# Nanobody variants against an eL8/eL30/eS12/Gadd45 domain

The target is a ribosomal protein eL8/eL30/eS12/Gadd45 domain-containing protein from Bacillota.

Target sequence: MDILNETAPEVPPSLWELRTEQKVVGVKQLKKALREGRAQRVFLAENADPHLTASVVQLCSQCQVPCTWVSTMEDLGRACGIHVGAAAAAVITPGT

Starting nanobody, numbered sequentially along the chain: EVQLVESGGGLVQPGGSLTLSCAASGFDVSRNTVAWYRQAPGKKRELVAGISDLGTTIYMDSVKGRFTISRDNAKNSVYLQMNSLRAEDTAVYYCATALEIYEGSGPNSRGKELWGQGTLVTVSS

In silico complex, binder last:
Amino acid sequence: MDILNETAPEVPPSLWELRTEQKVVGVKQLKKALREGRAQRVFLAENADPHLTASVVQLCSQCQVPCTWVSTMEDLGRACGIHVGAAAAAVITPGT
Amino acid sequence: EVQLVESGGGLVQPGGSLTLSCAASGFDVSRNTVAWYRQAPGKKRELVAGISDLGTTIYMDSVKGRFTISRDNAKNSVYLQMNSLRAEDTAVYYCATALEIYEGSGPNSRGKELWGQGTLVTVSS
């Protein structure tokens, strides 16, 4: 039946926030942003290494930052505007 | 039970203005990201503008300076003010959100897409 691409927009409703310049991509930068209190919302790819994503989920819980699953690293990378897959990304505050 | 309803579409001349409304029920727009998309005949549905629960707004390049997205939390609604309309803005406009579904522990969630029915905007002389 489907159909990921038939009526689906390139940037779906769950991911369009990642088109902001105020973001980080990648587990290392994301964990740093979380510890610094700058992460506002976290996105994780379901097909990424589960040891990496589990550690991010735990940190999100500790920091009380929402995180949301995305089906694939390819979808997450595309939403971030990059041509490679991403395991994790976050929307961040503008450095204040 | 949860839904989005668009209104405000119509026929307008180039250079004209329209305001689209997106009324939400069953959830709070103040706690969710909401965006407007559009789909012209023969084209893929594309993001036009978005407003996050944090108040961050994003616009696609082709509409910057002409369109303004806003939210009225008291009316549980999101609006798209469209000015300086051009023939290329002709499309069905949809509002959409991704509702977070929480299962298990912690902040772990998944986004469930919700779309309105669409409202047609035609820009023609």

All structures and binding effects described here are computed, not measured.

1. Q: Binder Gly50 grazes target Trp16, and binder Ala98 rests against target Pro13 and Ser14. What follows from changing Gly50 to Met and Ala98 to Glu? A: The pair is predicted to destabilize the complex severely, and no reliable binding pose emerges. Larger side chains probably crowd this patch, though either change could be responsible.

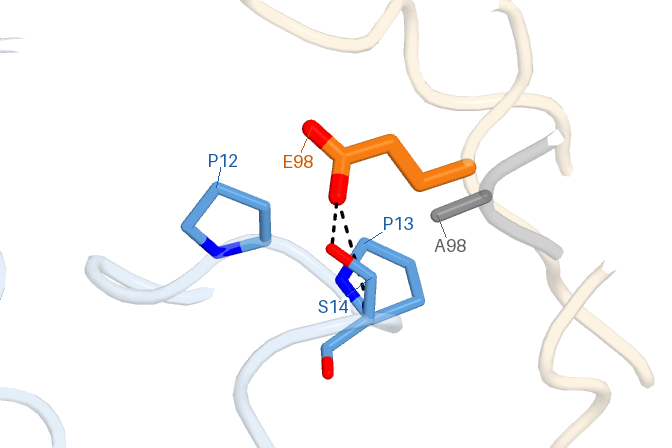
Ala98 to Glu, with the old side chain gray, the new one orange and target Pro12, Pro13 and Ser14 blue. Here and below, any dashes link polar atoms that lie close in one sampled model; the text goes by what most predictions agree on, which may be fewer bonds.

2. Q: In the binder's CDR2 loop, Ser52 lies against target Glu17. How does Ser52 to Asp fare? A: Strong destabilization is predicted, with no dependable pose. Repulsion between neighboring carboxylates is a likely cause.

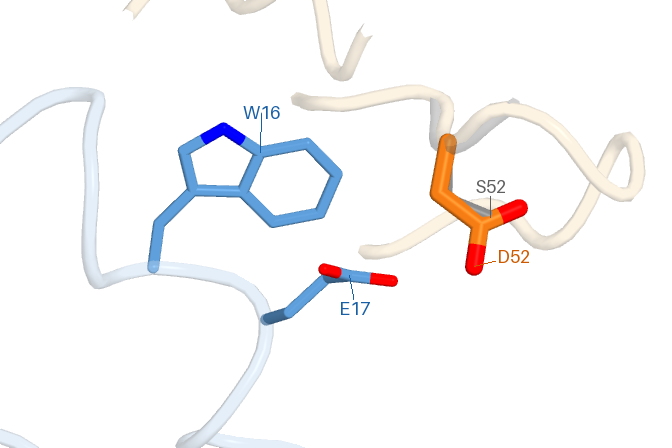
Ser52 to Asp, laid onto the earlier pose beside target Trp16 and Glu17.

3. Q: Binder Val34 in CDR1 and Gly50 in CDR2 both skim target Trp16. What about Val34 to Ile with Gly50 to Asp? A: These changes are predicted to destabilize the complex greatly, leaving the binder's placement uncertain. Together with step 1, this suggests little room at position 50, although neither step isolates it.

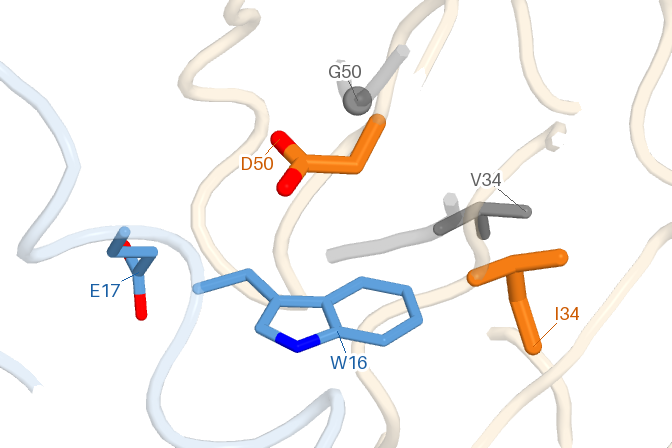
Gly50 to Asp and Val34 to Ile near target Trp16 and Glu17.

4. Q: Binder Val34 hardly reaches target Trp16, and Glu100 in CDR3 has no steady partner. What do Val34 to Met and Glu100 to Arg do? A: They are predicted to stabilize the complex, and both enter the best design so far. Met34 remains marginal to the interface, while Arg100 hydrogen-bonds to target Thr68 and lies against target Arg41 despite their like charges. Those contacts may explain the gain, but Met34 could also contribute.

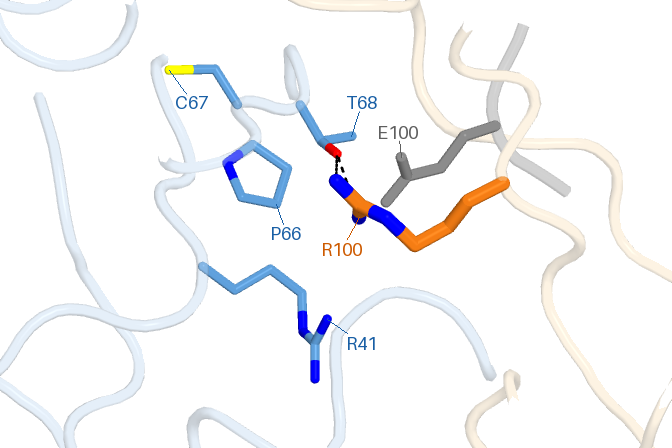
Glu100 to Arg with target Arg41, Pro66, Cys67 and Thr68.

5. Q: Ile58 in CDR2 touches target Trp16, Arg19 and Thr20, while binder Arg100 meets target Arg41 and Thr68. How do Ile58 to Arg and Arg100 to Tyr compare with the best design so far? A: A large loss of stability is predicted. Arg58 keeps only Trp16, and Tyr100 touches both partners without the hydrogen bond. Either loss could matter.

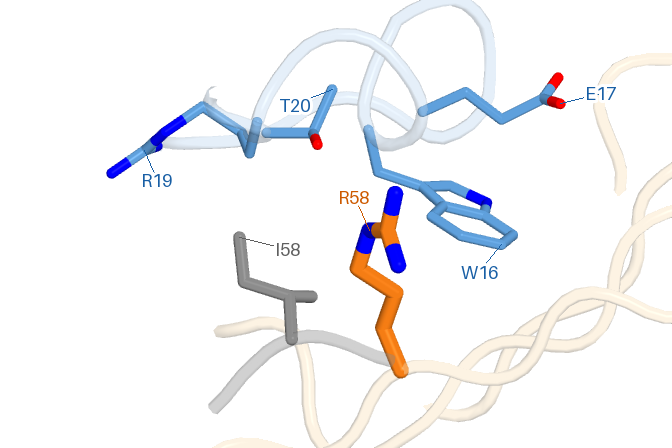
Ile58 to Arg beside target Trp16, Glu17, Arg19 and Thr20.

6. Q: Pro107 in CDR3 sits against target Val57, Cys67 and Trp69. What is the effect of Pro107 to Leu? A: Predicted stability is about the same, so proline stays. Leucine instead meets target Gln64 and Pro66 and forms a backbone hydrogen bond with Cys67. Binder Arg100 gains a salt bridge to target Glu17, perhaps offset by lost CDR2 packing on target Arg19 and Thr20.

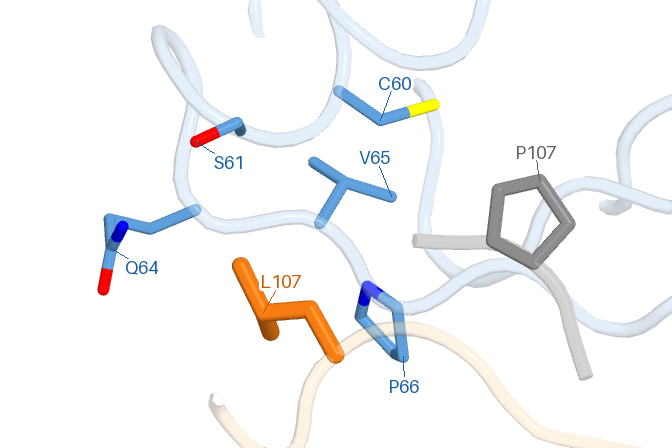
Pro107 to Leu near target Gln64, Val65 and Pro66, with the old binder laid onto the new pose.

7. Q: Thr33 in CDR1 contacts target Trp16 and Glu17, and Glu113 in CDR3 contacts target Pro13. What comes of Thr33 to Tyr with Glu113 to Met? A: The combination is predicted to destabilize the complex sharply and yields no trustworthy pose. Tyrosine may be too bulky here, but its effect cannot be separated from methionine's.

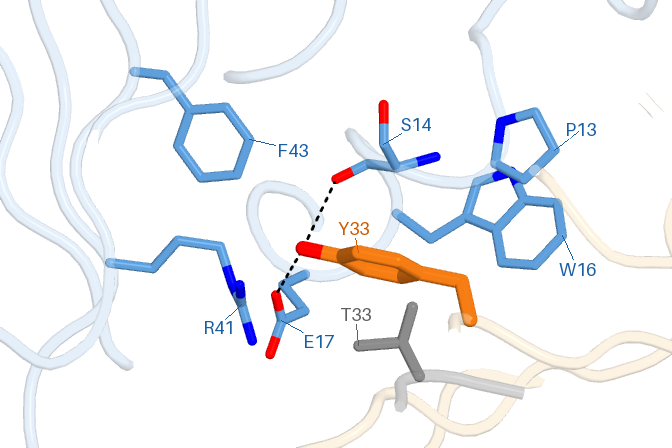
Thr33 to Tyr among target Pro13, Trp16, Glu17 and Arg41.

8. Q: In CDR2, Leu54 touches target Gln40, and Ile58 spans target Trp16, Arg19 and Thr20. What happens with Leu54 to Met and Ile58 to Thr? A: The complex is predicted to be destabilized. Met54 retains Gln40, whereas Thr58 keeps only Trp16. As in step 5, reduced packing along this target helix is a plausible cause.

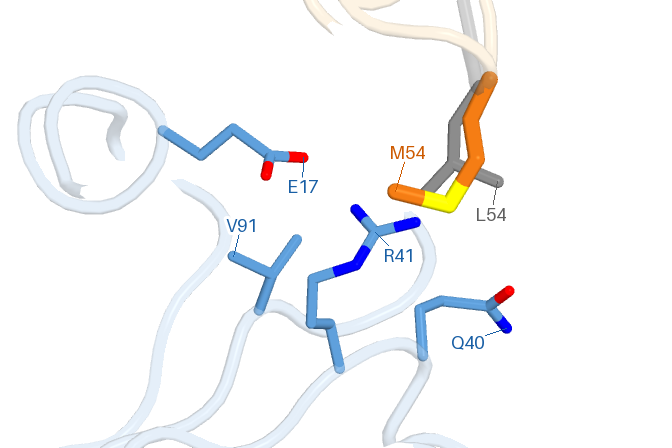
Leu54 to Met with target Glu17, Gln40, Arg41 and Val91.

9. Q: Asn108 in CDR3 lightly brushes target Cys67 and Trp69. How does Asn108 to Ile fare? A: It is predicted to stabilize the complex and joins the best design so far. Isoleucine packs against target Val57 and Cys67, and binder Pro107 gains target Ser61 and Val65. This hydrophobic surface probably suits a branched hydrocarbon better than a polar amide.

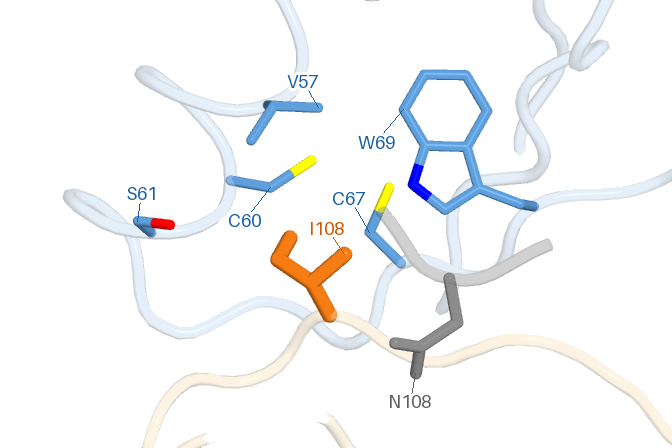
Asn108 to Ile near target Val57, Cys67 and Trp69, with the old binder laid onto the new pose.

10. Q: In CDR3, Gly111 grazes target Thr68 and Trp69, and Glu113 rests on target Pro13. What do Gly111 to Pro and Glu113 to Asp produce? A: The predicted effect is neutral, and neither is kept. Pro111 contacts target Ser14 and Thr68, and Asp113 still reaches Pro13. The added packing does not explain the flat result.

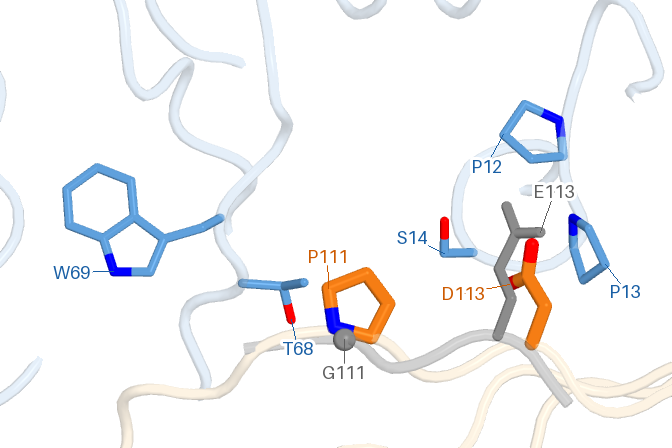
Glu113 to Asp and Gly111 to Pro with target Pro13, Ser14, Thr68 and Trp69.

11. Q: Ser109 in CDR3 hydrogen-bonds to target Cys67, Thr68 and Trp69. What about Ser109 to Phe? A: Computed stability scarcely moves, so serine remains. Phenylalanine gives up the hydroxyl's bonds but touches target Pro66 and preserves backbone pairing with Cys67 and Trp69. That pairing may matter more than the side chain.

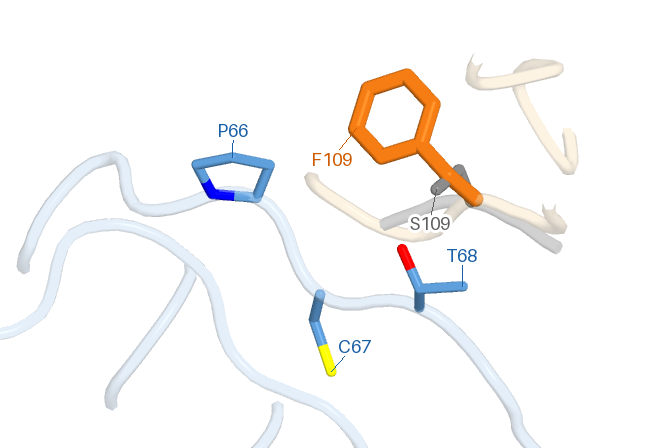
Ser109 to Phe alongside target Pro66, Cys67 and Thr68.

12. Q: Binder Glu113 leans on target Pro13. What does Glu113 to Trp do? A: It is predicted to destabilize the complex heavily. The ring reaches target Pro9, Pro12 and Pro13, but binder Tyr37 loses its hydrogen bond to the Pro12 backbone, and binder Ala35 leaves target Trp16. The bulk appears to displace the surrounding interface.

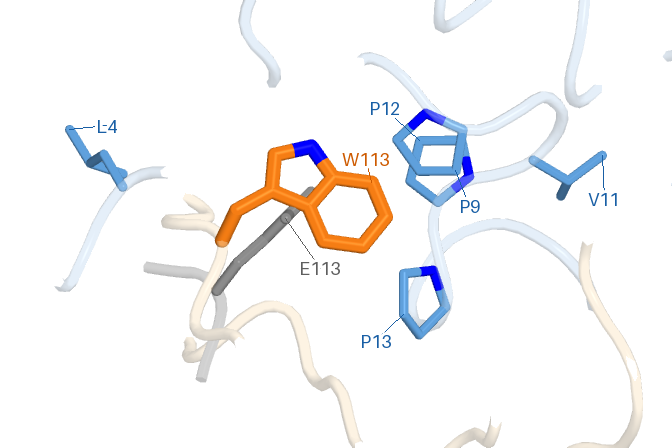
Glu113 to Trp near target Pro9, Pro12 and Pro13.

13. Q: Binder Arg100 lies against target Arg41, and binder Gly111 skims target Thr68 and Trp69. What results from Arg100 to Glu with Gly111 to Pro? A: No appreciable shift in stability is predicted, and the best design so far stands. Glu100 forms a salt bridge with Arg41, and Pro111 meets target Ser14 and Thr68. Packing lost by binder Leu54 and Pro107 may cancel these gains.

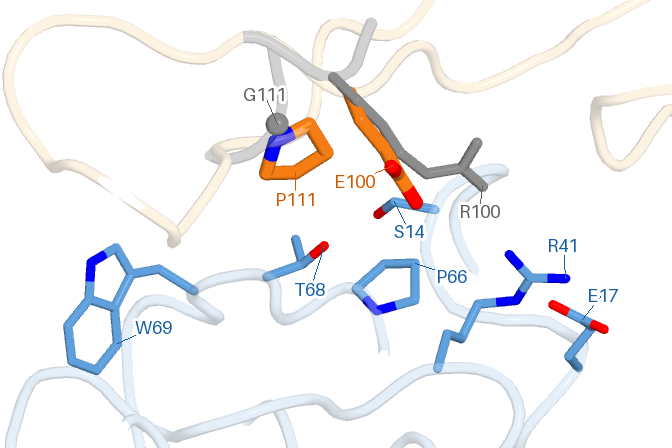
Gly111 to Pro and Arg100 to Glu with target Ser14, Arg41 and Thr68.

14. Q: Ala35 in CDR1 sits against target Trp16. How does the complex respond to Ala35 to Trp? A: It is predicted to be greatly destabilized. The new ring touches target Pro13 and Trp16, but binder Thr33 loses target Trp16 and Glu17, and binder Tyr37 loses its bond to target Pro12. Tryptophan probably wedges the surfaces apart.

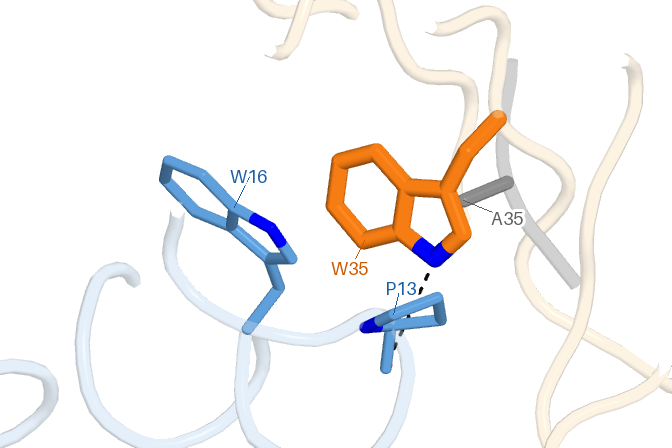
Ala35 to Trp beside target Pro13 and Trp16.

15. Q: Ile51 in CDR2 has only glancing contact with target Trp16. What follows from Ile51 to Phe? A: Predicted stability is essentially unchanged, and isoleucine stays. Phenylalanine is just as peripheral, which probably explains the tolerance.

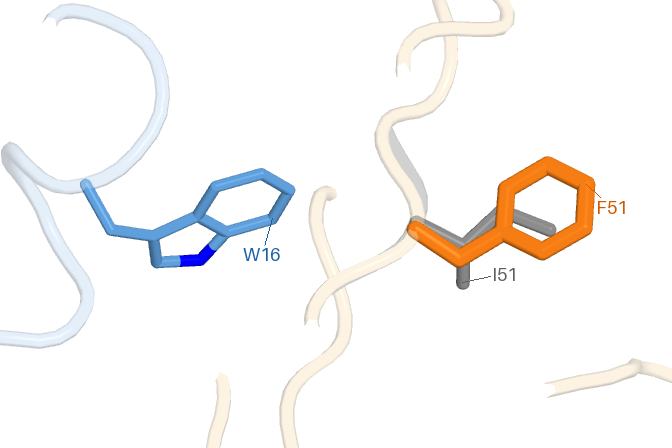
Ile51 to Phe near target Trp16.

16. Q: Asp53 in CDR2 forms a salt bridge with target Arg41 close to target Glu17, while Ser105 in CDR3 has no lasting contact. What about Asp53 to Pro with Ser105 to Gly? A: Together they are predicted to destabilize the complex. Neither new residue steadily engages the target, and binder Ser52 and Leu54 lose packing. The missing salt bridge or proline's backbone constraint may be responsible, though glycine could contribute.

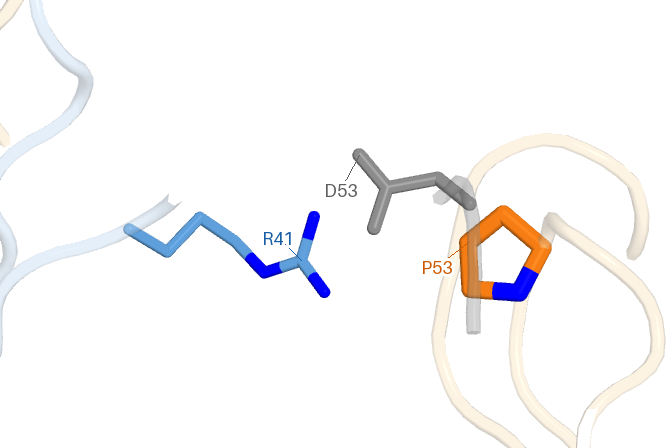
Asp53 to Pro with target Arg41.

17. Q: Binder Gly111 only brushes target Thr68 and Trp69. What does Gly111 to Pro do alone? A: It is predicted to stabilize the complex and is kept. Proline rests on target Ser14, binder Glu113 gains a hydrogen bond to that serine, and binder Ile108 reaches target Trp69. A stiffer loop may position these contacts. By comparison, Asp113 in step 10 and Glu100 in step 13 seem to cancel proline's benefit.

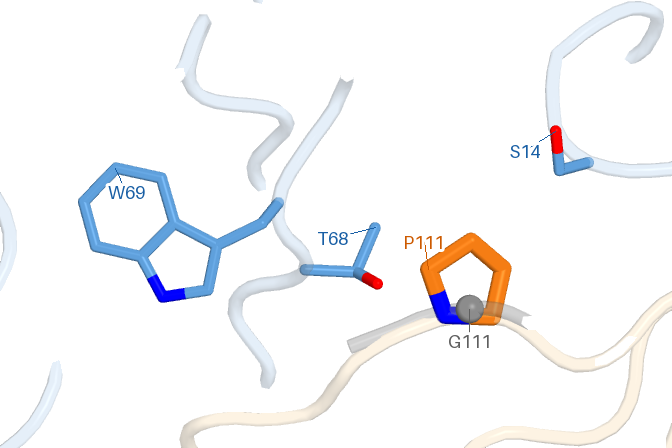
Gly111 to Pro with target Ser14, Thr68 and Trp69.

The best design overall carries Val34 to Met, Glu100 to Arg, Asn108 to Ile and Gly111 to Pro, which together are predicted to stabilize the complex greatly relative to the start.

Final sequence: EVQLVESGGGLVQPGGSLTLSCAASGFDVSRNTMAWYRQAPGKKRELVAGISDLGTTIYMDSVKGRFTISRDNAKNSVYLQMNSLRAEDTAVYYCATALRIYEGSGPISRPKELWGQGTLVTVSS

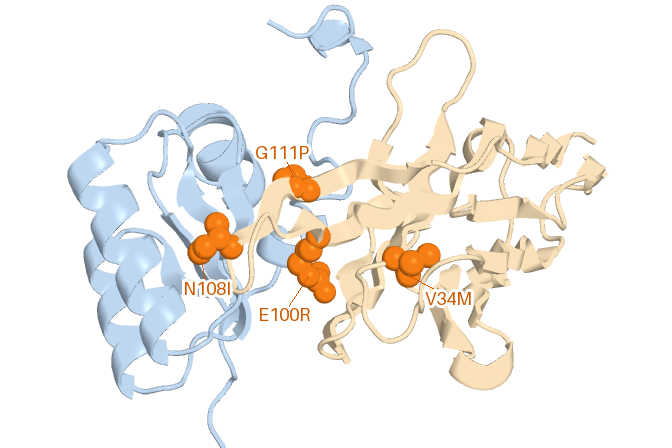
The final complex, with the target pale blue, the binder pale orange and side chains that differ from the start as orange spheres.

Around target Pro9, Pro13 and Trp16, the predictions favor a close fit: small binder residues at Thr33, Ala35 and probably Gly50 and Ala98, with hydrophobic packing from Leu47, Ile58 and Trp115. Binder Tyr37 supplies hydrogen bonds to the target backbone, and binder Asp53 pairs with target Arg41.

Along target Cys67 to Trp69, they favor backbone pairing through binder position 109, a hydrophobic Ile108 and a rigid Pro111 nearby. With that proline present, arginine is preferred to glutamate at 100, and glutamate to aspartate at 113.

They disfavor an acid at binder position 52, facing target Glu17, and large rings at 35 or 113, whose added contacts come at the expense of existing ones.